Biochemist: What is the starting design, and how does it sit?

Structural biologist: It is an antibody Fv against a DUF1904 domain-containing protein from an unclassified Spiroplasma. Every structure and binding effect here is computed, not measured.

Biochemist: The target sequence is: MPIIKFSGTTQKQIEEYSKKVDEICELIVAKKENIFFINQDVDVVRGNGEYSIIVNVEWMSRLDKQQIFADHLKSFFGKEGTTVGVIFYDINEKFYLNGKKVG

The starting Fv is: VH: EVQLVQSGAEVKKPGASVKVSCKASGYTFTDYFIHWVRQAPGQGLEWMGRIMTSFGYANYAQKFQGRVTMTRDTSISTAYMELSRLRSDDTAVYYCARGEFLYWGQGTLVTVSS VL: QSVLTQPPSVSEAPRQRVTISCSGSSSNIGDYDVHWYQQLPGKAPKLLIYYDDERSAGVSDRFSGSKSGTSASLAISGLQSEDEADYYCAAYDMSTDEYVFGGGTKLTVL

Backbone model:
């Protein structure tokens, strides 16, 4: 059940990315009604001064899908040389939506 | 209106290749995968693979690995499936389908005969 | 042999109820959603049920899906002659990273 949190992006960038939700859900084997795109509304200051984006993904473990999803995020957000870091967190059986466990 | 329109029927000899096209309309082509599924006469559905139309990444069923190539041309919203080294048991109707399999092409009969 | 096992055929009288089973494993139905398709002769498959039990738009509430463990079922109530078709289950299989279809079930309304 993916919760996808973005640091260093604009709201417009996230909204444009979310238009690919059907593709994303198929790529990582998720349901549309259970995916969230969250703007953390913060700047990222990387130690080398380069503009960077950090994406935190909280999900039911999909170890075999980590690389392809990281590539998908980099392909969209990594334009013009922007560095895109992606971190995955397993939340197995800890996500409840309207009181129902969804993953 | 979402439509997937495939190229016409083909007759091929064993050892040849076939390339089937699937032209999409009525939606943003690069927002969805295109899947390819075939059905031999009197048989069930068999998934062949898919292509991520946005940047061309393809996944193939193991059975077809090495013989199938899936590509697309985003400028004309068209996906392609090419199957090489054809043999008689490749005779089938080949379908394209948009991701989540809600919209299907009309099917393309490929007949492989000596 | 299909990865997902369906009976080759089922039959039942008009206005009755029939179920079509789909048996898989923990690598597919056990962890991933089941979809159901209807295929009329000479036509492309039509999505009936997705995400185990959700009906596609325009599909009659006579059709319902369910899943338990590694098995799924499609139920059709109030059988009509136009329900005669081939029915397929499908799911993602994580062990092969492929989509898999059942072998299909031919429904006859007698």
């Amino acid at each position: 059940m993916p919760i996808i949190k973005f640091s260093g992006t604009t709201q417009k960038q996230i909204e444009e990315y979310s238009k690919k939700v059907d593709e994303i859900c198929e790529l990582i084997v998720a349901k549309k009604e259970n995916i969230f795109f969250i703007n953390q509304d913060v700047d990222v200051v990387r130690g080398n001064g380069e503009y960077s984006i950090i994406v935190n993904v909280e999900w039911m473990s999909r170890l075999d899908k980590q690389q392809i999803f990281a590539d998908h995020l980099k392909s969209f957000f990594g334009k013009e040389g922007t560095t895109v870091g992606v971190i995955f967190y397993d939340i197995n059986e800890k996500f409840y939506l309207n009181g129902k466990k969804v993953g | 209106e979402v439509q997937l329109v495939q190229s016409g029927a083909e007759v091929k000899k064993p050892g040849a290749s076939v390339k089937v096209s699937c032209k999409a309309s009525g939606y943003t082509f690069t927002d969805y995968f295109i899947h390819w599924v075939r059905q031999a006469p009197g048989q069930g559905l068999e998934w062949m693979g898919r292509i991520m139309t946005s940047f061309g990444y393809a996944n193939y069923a193991q059975k077809f690995q090495g013989r199938v190539t899936m590509t697309r041309d985003t400028s004309i919203s068209t996906a392609y499936m090419e199957l090489s080294r054809l043999r008689s048991d490749d005779t089938a109707v080949y379908y394209c389908a948009r991701g989540e399999f809600l919209y299907w092409g009309q099917g393309t009969l490929v007949t492989v005969s000596s | 042999q299909s990865v997902l096992t369906q009976p080759p055929s089922v039959s039942e009288a008009p206005r009755q109820r029939v179920t079509i089973s789909c048996s898989g494993s923990s690598s597919n139905i056990g962890d991933y959603d089941v979809h159901w398709y209807q295929q009329l002769p000479g036509k492309a498959p039509k999505l009936l049920i997705y995400y185990d039990d959700e009906r596609s738009a325009g599909v009659s509430d006579r059709f319902s899906g369910s899943k338990s463990g590694t098995s799924a079922s499609l139920a059709i109530s109030g059988l009509q002659s136009e329900d005669e078709a081939d029915y397929y289950c499908a799911a993602y299989d994580m062990s092969t990273d492929e989509y898999v279809f059942g072998g299909g079930t031919k429904l006859t309304v007698l």

Structural biologist: Numbering runs sequentially along each chain, and residues without a chain label are the target's. Heavy-chain CDR-H1 and CDR-H2 cover a helix bearing K20, D22, E23 and E26, and reach another bearing I68 and H72. The light chain meets K65 and the loop carrying V29 and K31.

Biochemist: Does heavy-chain G99H + light-chain Y92T bind more tightly than the running best?

Structural biologist: No, predicted binding is far weaker, with no reliable pose. Heavy-chain G99 in CDR-H3 grazes E26, so histidine may crowd it. Threonine probably cannot reach V29 and K65 as light-chain Y92 does.

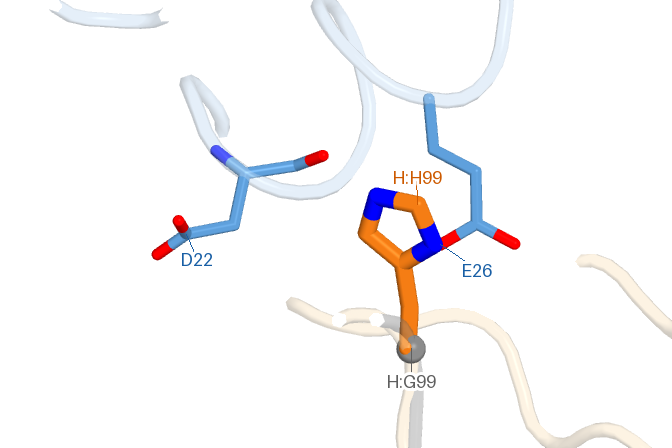
Heavy-chain G99H is overlaid on the earlier pose near D22 and E26, with the old side chain gray, the new orange and target residues blue. Throughout, dashed lines are the polar contacts of just the one model drawn; the description keeps to bonds found in a majority of the models.

Biochemist: Would heavy-chain D31E + light-chain Y51H bind better or worse?

Structural biologist: Worse, by prediction, and its placement is uncertain. Glutamate keeps the charge of heavy-chain D31, which salt-bridges K20, but may be too long. Histidine offers less surface than light-chain Y51, which rests against K31 and E33.

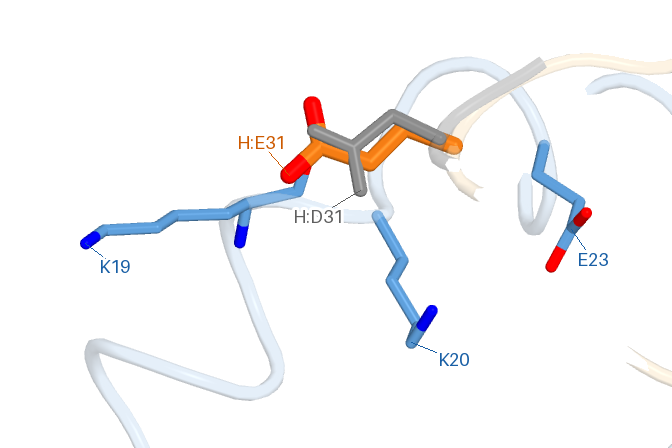
Heavy-chain D31E is shown with K19, K20 and E23.

Biochemist: Which way does light-chain Y32R + Y92S shift affinity?

Structural biologist: Downward, in the model, with no settled pose. Both tyrosines lie against V29, and a charged arginine and small serine presumably cover that hydrophobic side chain poorly.

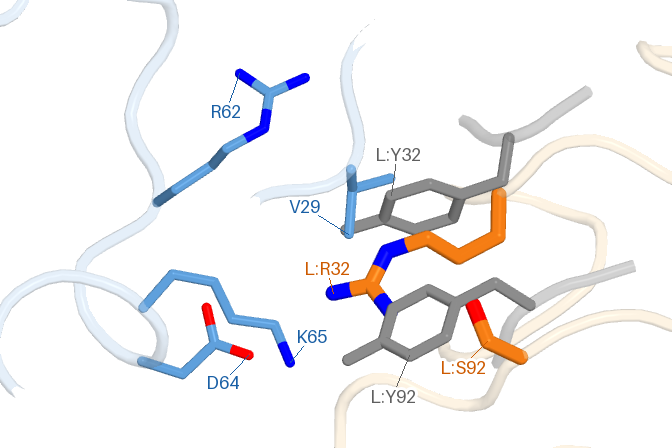
Light-chain Y32R + Y92S is shown with V29, R62, D64 and K65.

Biochemist: Does heavy-chain D31R + R50K gain or lose affinity?

Structural biologist: It is predicted to lose a great deal, and docks unconvincingly. The first substitution sets a positive charge beside K20. The second replaces an arginine that binds both the side chain and backbone of E26, which lysine may struggle to copy.

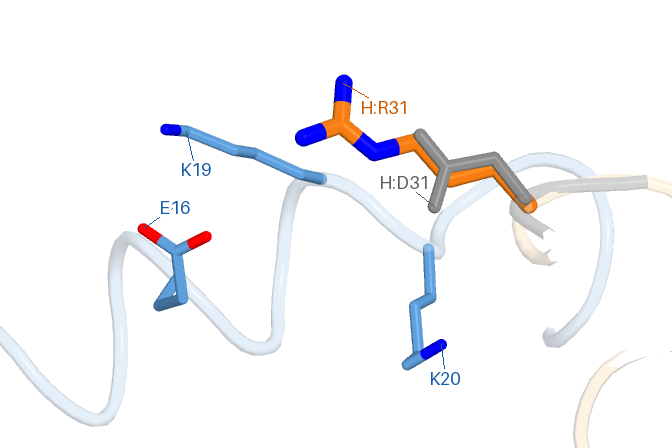
Heavy-chain D31R is shown with E16, K19 and K20.

Biochemist: Does heavy-chain Y57R + light-chain D97P favour binding?

Structural biologist: It strongly disfavours predicted binding, leaving no dependable pose. Heavy-chain Y57 covers hydrophobic I68, an unlikely partner for arginine. Proline removes light-chain D97's salt bridge to K65 and may distort CDR-L3.

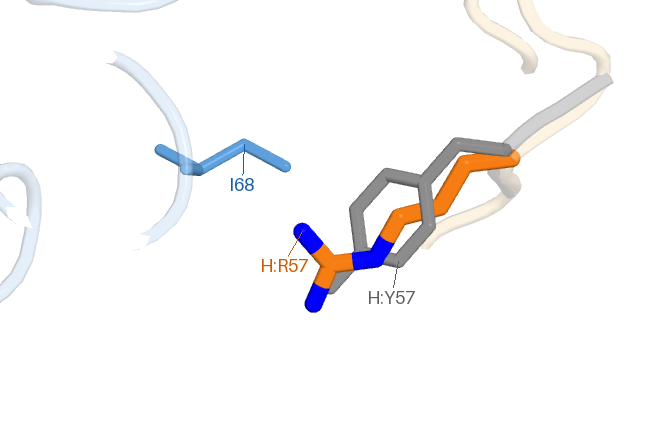
Heavy-chain Y57R is overlaid on the earlier pose beside I68.

Biochemist: Does heavy-chain Y32D + G99N improve complementarity?

Structural biologist: No, modelled binding worsens sharply and the pose is unresolved. Heavy-chain Y32 touches and hydrogen-bonds D22, which aspartate would probably repel. Asparagine again adds bulk beside E26.

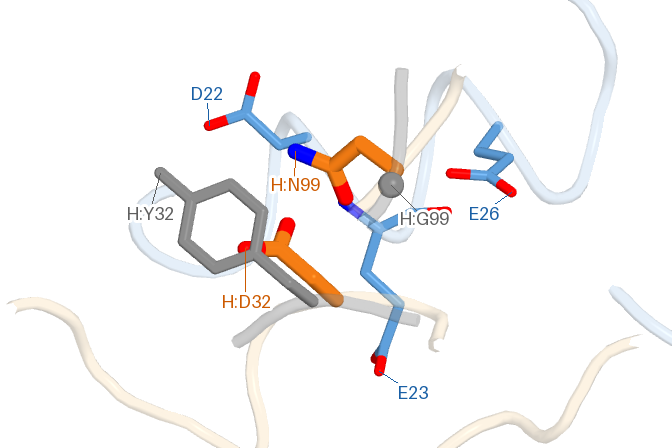
Heavy-chain Y32D + G99N is overlaid on the earlier pose near D22, E23 and E26.

Biochemist: Does heavy-chain S54Y + light-chain Y51K bind more tightly?

Structural biologist: No, binding is expected to be much weaker, with no clear placement. Heavy-chain S54 hydrogen-bonds E23, where a ring may not fit. Lysine replaces the light-chain ring against K31 with a like charge.

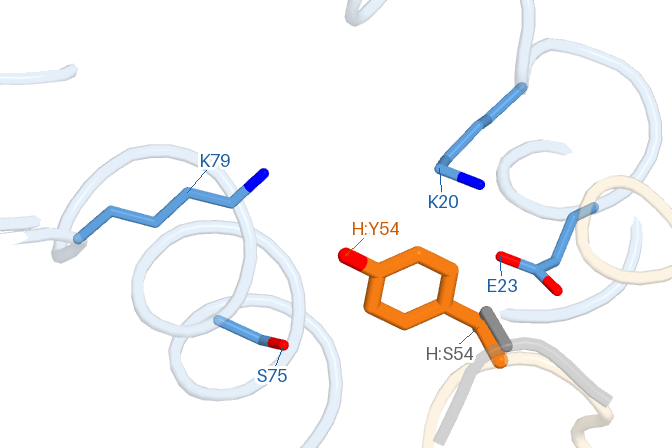
Heavy-chain S54Y is overlaid on the earlier pose near K20, E23, S75 and K79.

Biochemist: I'm considering ordering heavy-chain G99V + light-chain Y32R. Better or worse?

Structural biologist: Far worse in the prediction, without a trustworthy pose. Arginine again replaces a ring on V29. Histidine, asparagine and valine at heavy-chain 99 all accompany large losses, suggesting little room there, though none is changed alone.

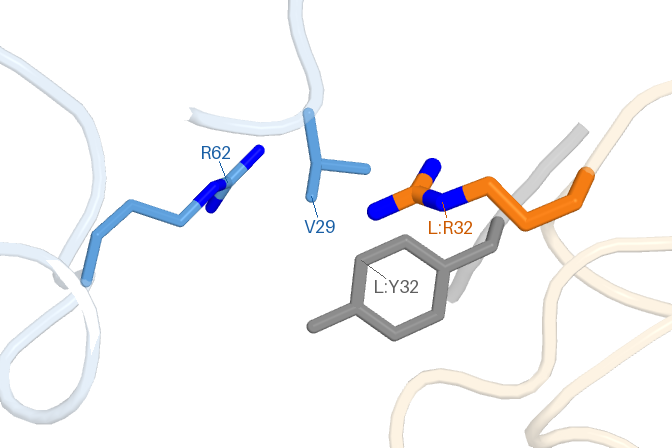
Light-chain Y32R is shown with V29 and R62.

Biochemist: Where does heavy-chain D31N + T53I move affinity?

Structural biologist: Upward, by prediction, making this the running best. Asparagine gives up the salt bridge but packs against K20 and hydrogen-bonds it and the K19 backbone, while its own backbone bonds to that of E23. Isoleucine only brushes E23, as threonine does. Heavy-chain F55 gains contact with D71, and light-chain Y51 loses K31. The new hydrogen bonds plausibly help, but neither substitution is isolated.

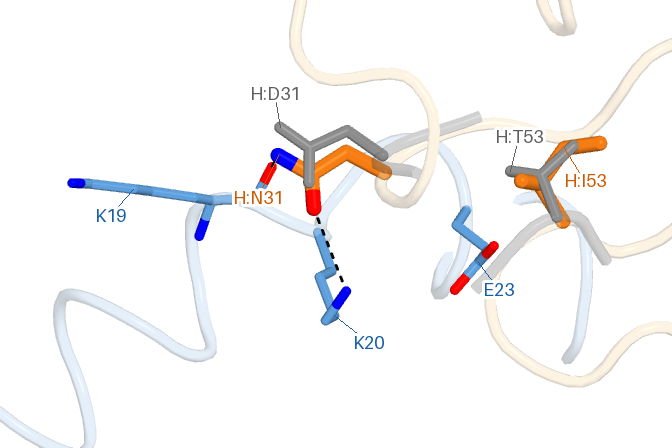
Heavy-chain D31N + T53I is shown with K19, K20 and E23.

Biochemist: Does heavy-chain F55I + light-chain D31N gain or lose against that?

Structural biologist: It gains substantially in predicted affinity, and both substitutions carry forward. Phenylalanine spans I68, D71 and S75, whereas isoleucine settles on H72. Heavy-chain I53 and S54 gain backbone hydrogen bonds to E23, and the serine also bonds H72. The smaller side chain may let CDR-H2 seat closer. Light-chain 31 has no steady contact either way, but could contribute indirectly.

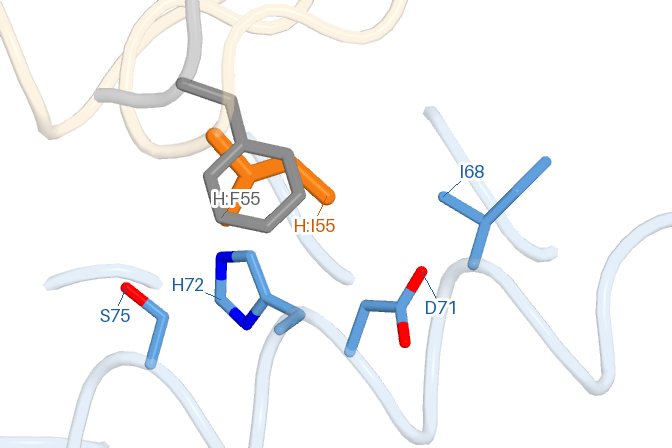
Heavy-chain F55I is shown with I68, D71, H72 and S75.

Biochemist: Is binding favoured by heavy-chain T30R + S54K?

Structural biologist: It is heavily disfavoured in the model, and no firm pose emerges. Heavy-chain T30 bonds K20 through its backbone, so arginine brings like charges together. Lysine, like tyrosine earlier, may be too large for the serine's place between E23 and H72.

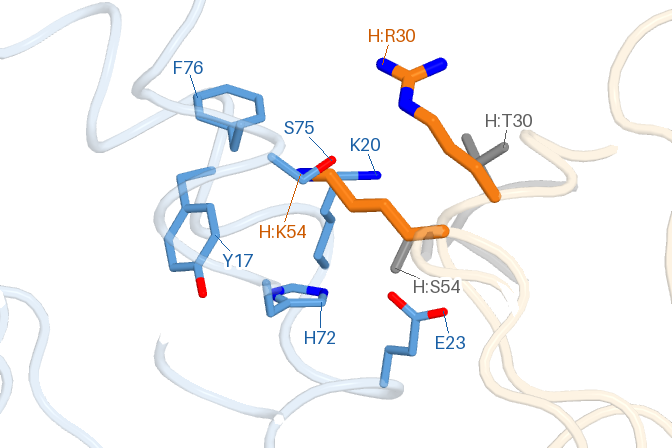
Heavy-chain T30R + S54K is overlaid on the earlier pose near K20, E23, H72 and S75.

Biochemist: Does heavy-chain M52Y + light-chain D33Y improve the fit?

Structural biologist: No, predicted binding falls steeply and the arrangement is uncertain. Flexible heavy-chain M52 nestles among E23, L27 and H72, where a rigid ring may clash. Light-chain D33Y also removes a salt bridge to K31.

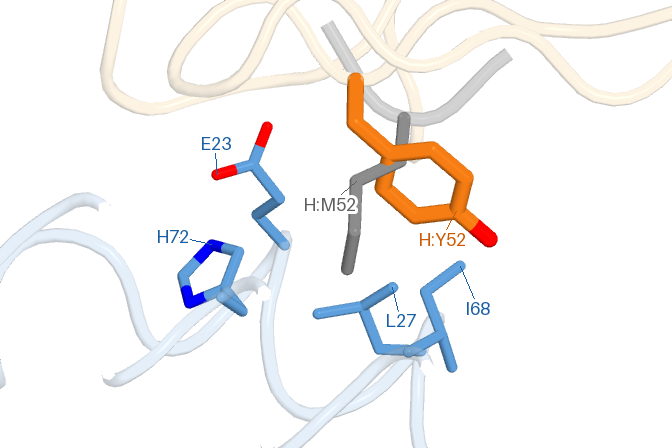
Heavy-chain M52Y is shown with E23, L27, I68 and H72.

Biochemist: Does heavy-chain I34M + L102K bind more tightly?

Structural biologist: Yes, it is predicted to, and becomes the running best. Neither position steadily touches the target, before or after, and heavy-chain E100 loses a salt bridge to K32. The contacts do not explain this gain.

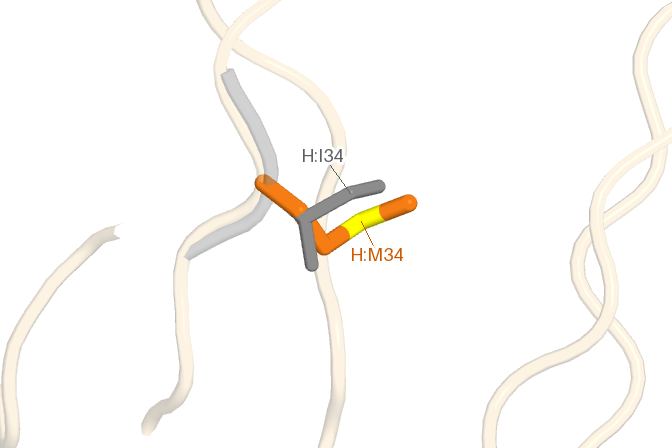
Heavy-chain I34M is shown with no target residue close enough to draw.

Biochemist: Would heavy-chain M52A + light-chain M94D be better or worse?

Structural biologist: Neither; predicted binding is about the same, so the running best stays. Alanine keeps E23 but loses L27 and H72, and heavy-chain H35 stops packing on E26. Perhaps in compensation, heavy-chain I55 reaches I68, heavy-chain E100 bonds E26 and K32, and light-chain D97 escapes repulsion from D64. Light-chain 94 makes no lasting contact.

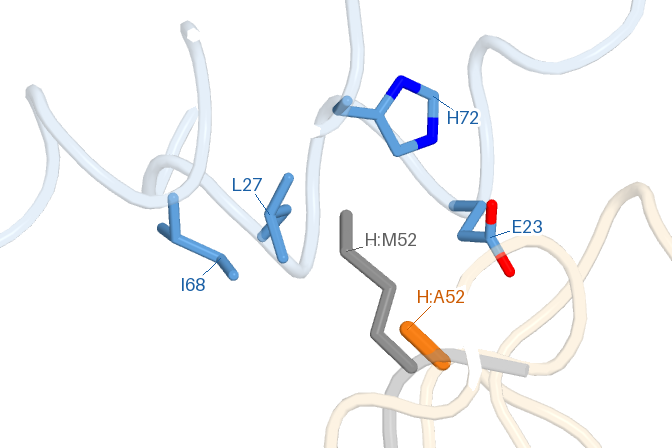
Heavy-chain M52A is shown with E23, L27, I68 and H72.

Biochemist: Which direction does heavy-chain M52A + E100G take affinity?

Structural biologist: Downward, as computed. Alanine again keeps only E23, with heavy-chain I55 reaching I68. Glycine removes a like charge near D22, but merely skims E26 and cannot bridge to K32. The previous round suggests that losing glutamate is the cost, although light-chain M94D is also absent here.

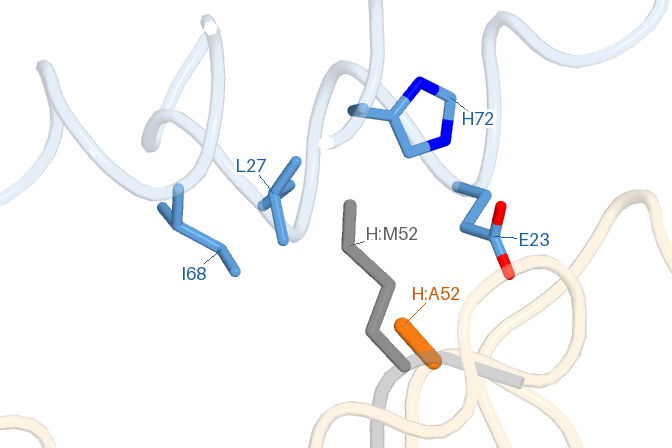
Heavy-chain M52A is shown with E23, L27, I68 and H72.

Biochemist: Does heavy-chain T30R + N31M gain or lose affinity?

Structural biologist: It loses heavily in the prediction, with no credible pose. Arginine again sits near K20, and methionine cannot reproduce asparagine's side-chain hydrogen bonding around K19 and K20.

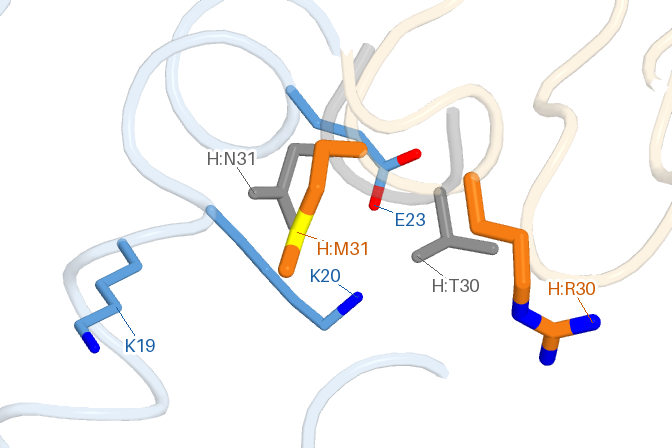
Heavy-chain T30R + N31M is shown with K19, K20 and E23.

Biochemist: Which design is best overall?

Structural biologist: The one carrying heavy-chain D31N + I34M + T53I + F55I + L102K and light-chain D31N. Its predicted binding is far better than the start's, and its interface is confidently modelled.

Its sequence is: VH: EVQLVQSGAEVKKPGASVKVSCKASGYTFTNYFMHWVRQAPGQGLEWMGRIMISIGYANYAQKFQGRVTMTRDTSISTAYMELSRLRSDDTAVYYCARGEFKYWGQGTLVTVSS VL: QSVLTQPPSVSEAPRQRVTISCSGSSSNIGNYDVHWYQQLPGKAPKLLIYYDDERSAGVSDRFSGSKSGTSASLAISGLQSEDEADYYCAAYDMSTDEYVFGGGTKLTVL

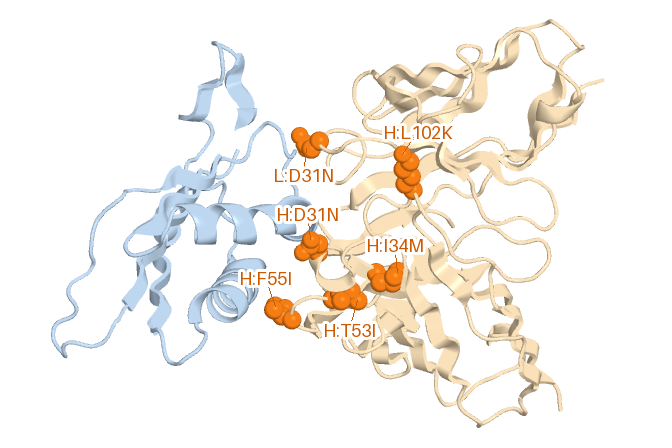
The final complex shows the target in pale blue, the binder in pale orange and the changed side chains as orange spheres.

Biochemist: What does this target want from a binder?

Structural biologist: The predictions favour short polar side chains along the helix carrying K20 and E23: heavy-chain T30, N31 and S54. Heavy-chain H35 and R50 hold E26, heavy-chain Y32 and F33 supply rings against that helix, and heavy-chain I55 and Y57 cover H72 and I68. Heavy-chain 52 accommodates methionine, or apparently alanine. Light-chain Y32 and Y92 cover V29, while light-chain D33 and D97 pair with K31 and K65.

They argue against positive charge near K20, acid at heavy-chain 32, bulk at heavy-chain 52, 54 and 99, glycine at heavy-chain 100, and losing the rings on V29. Since substitutions come in pairs, each single-position preference remains an inference.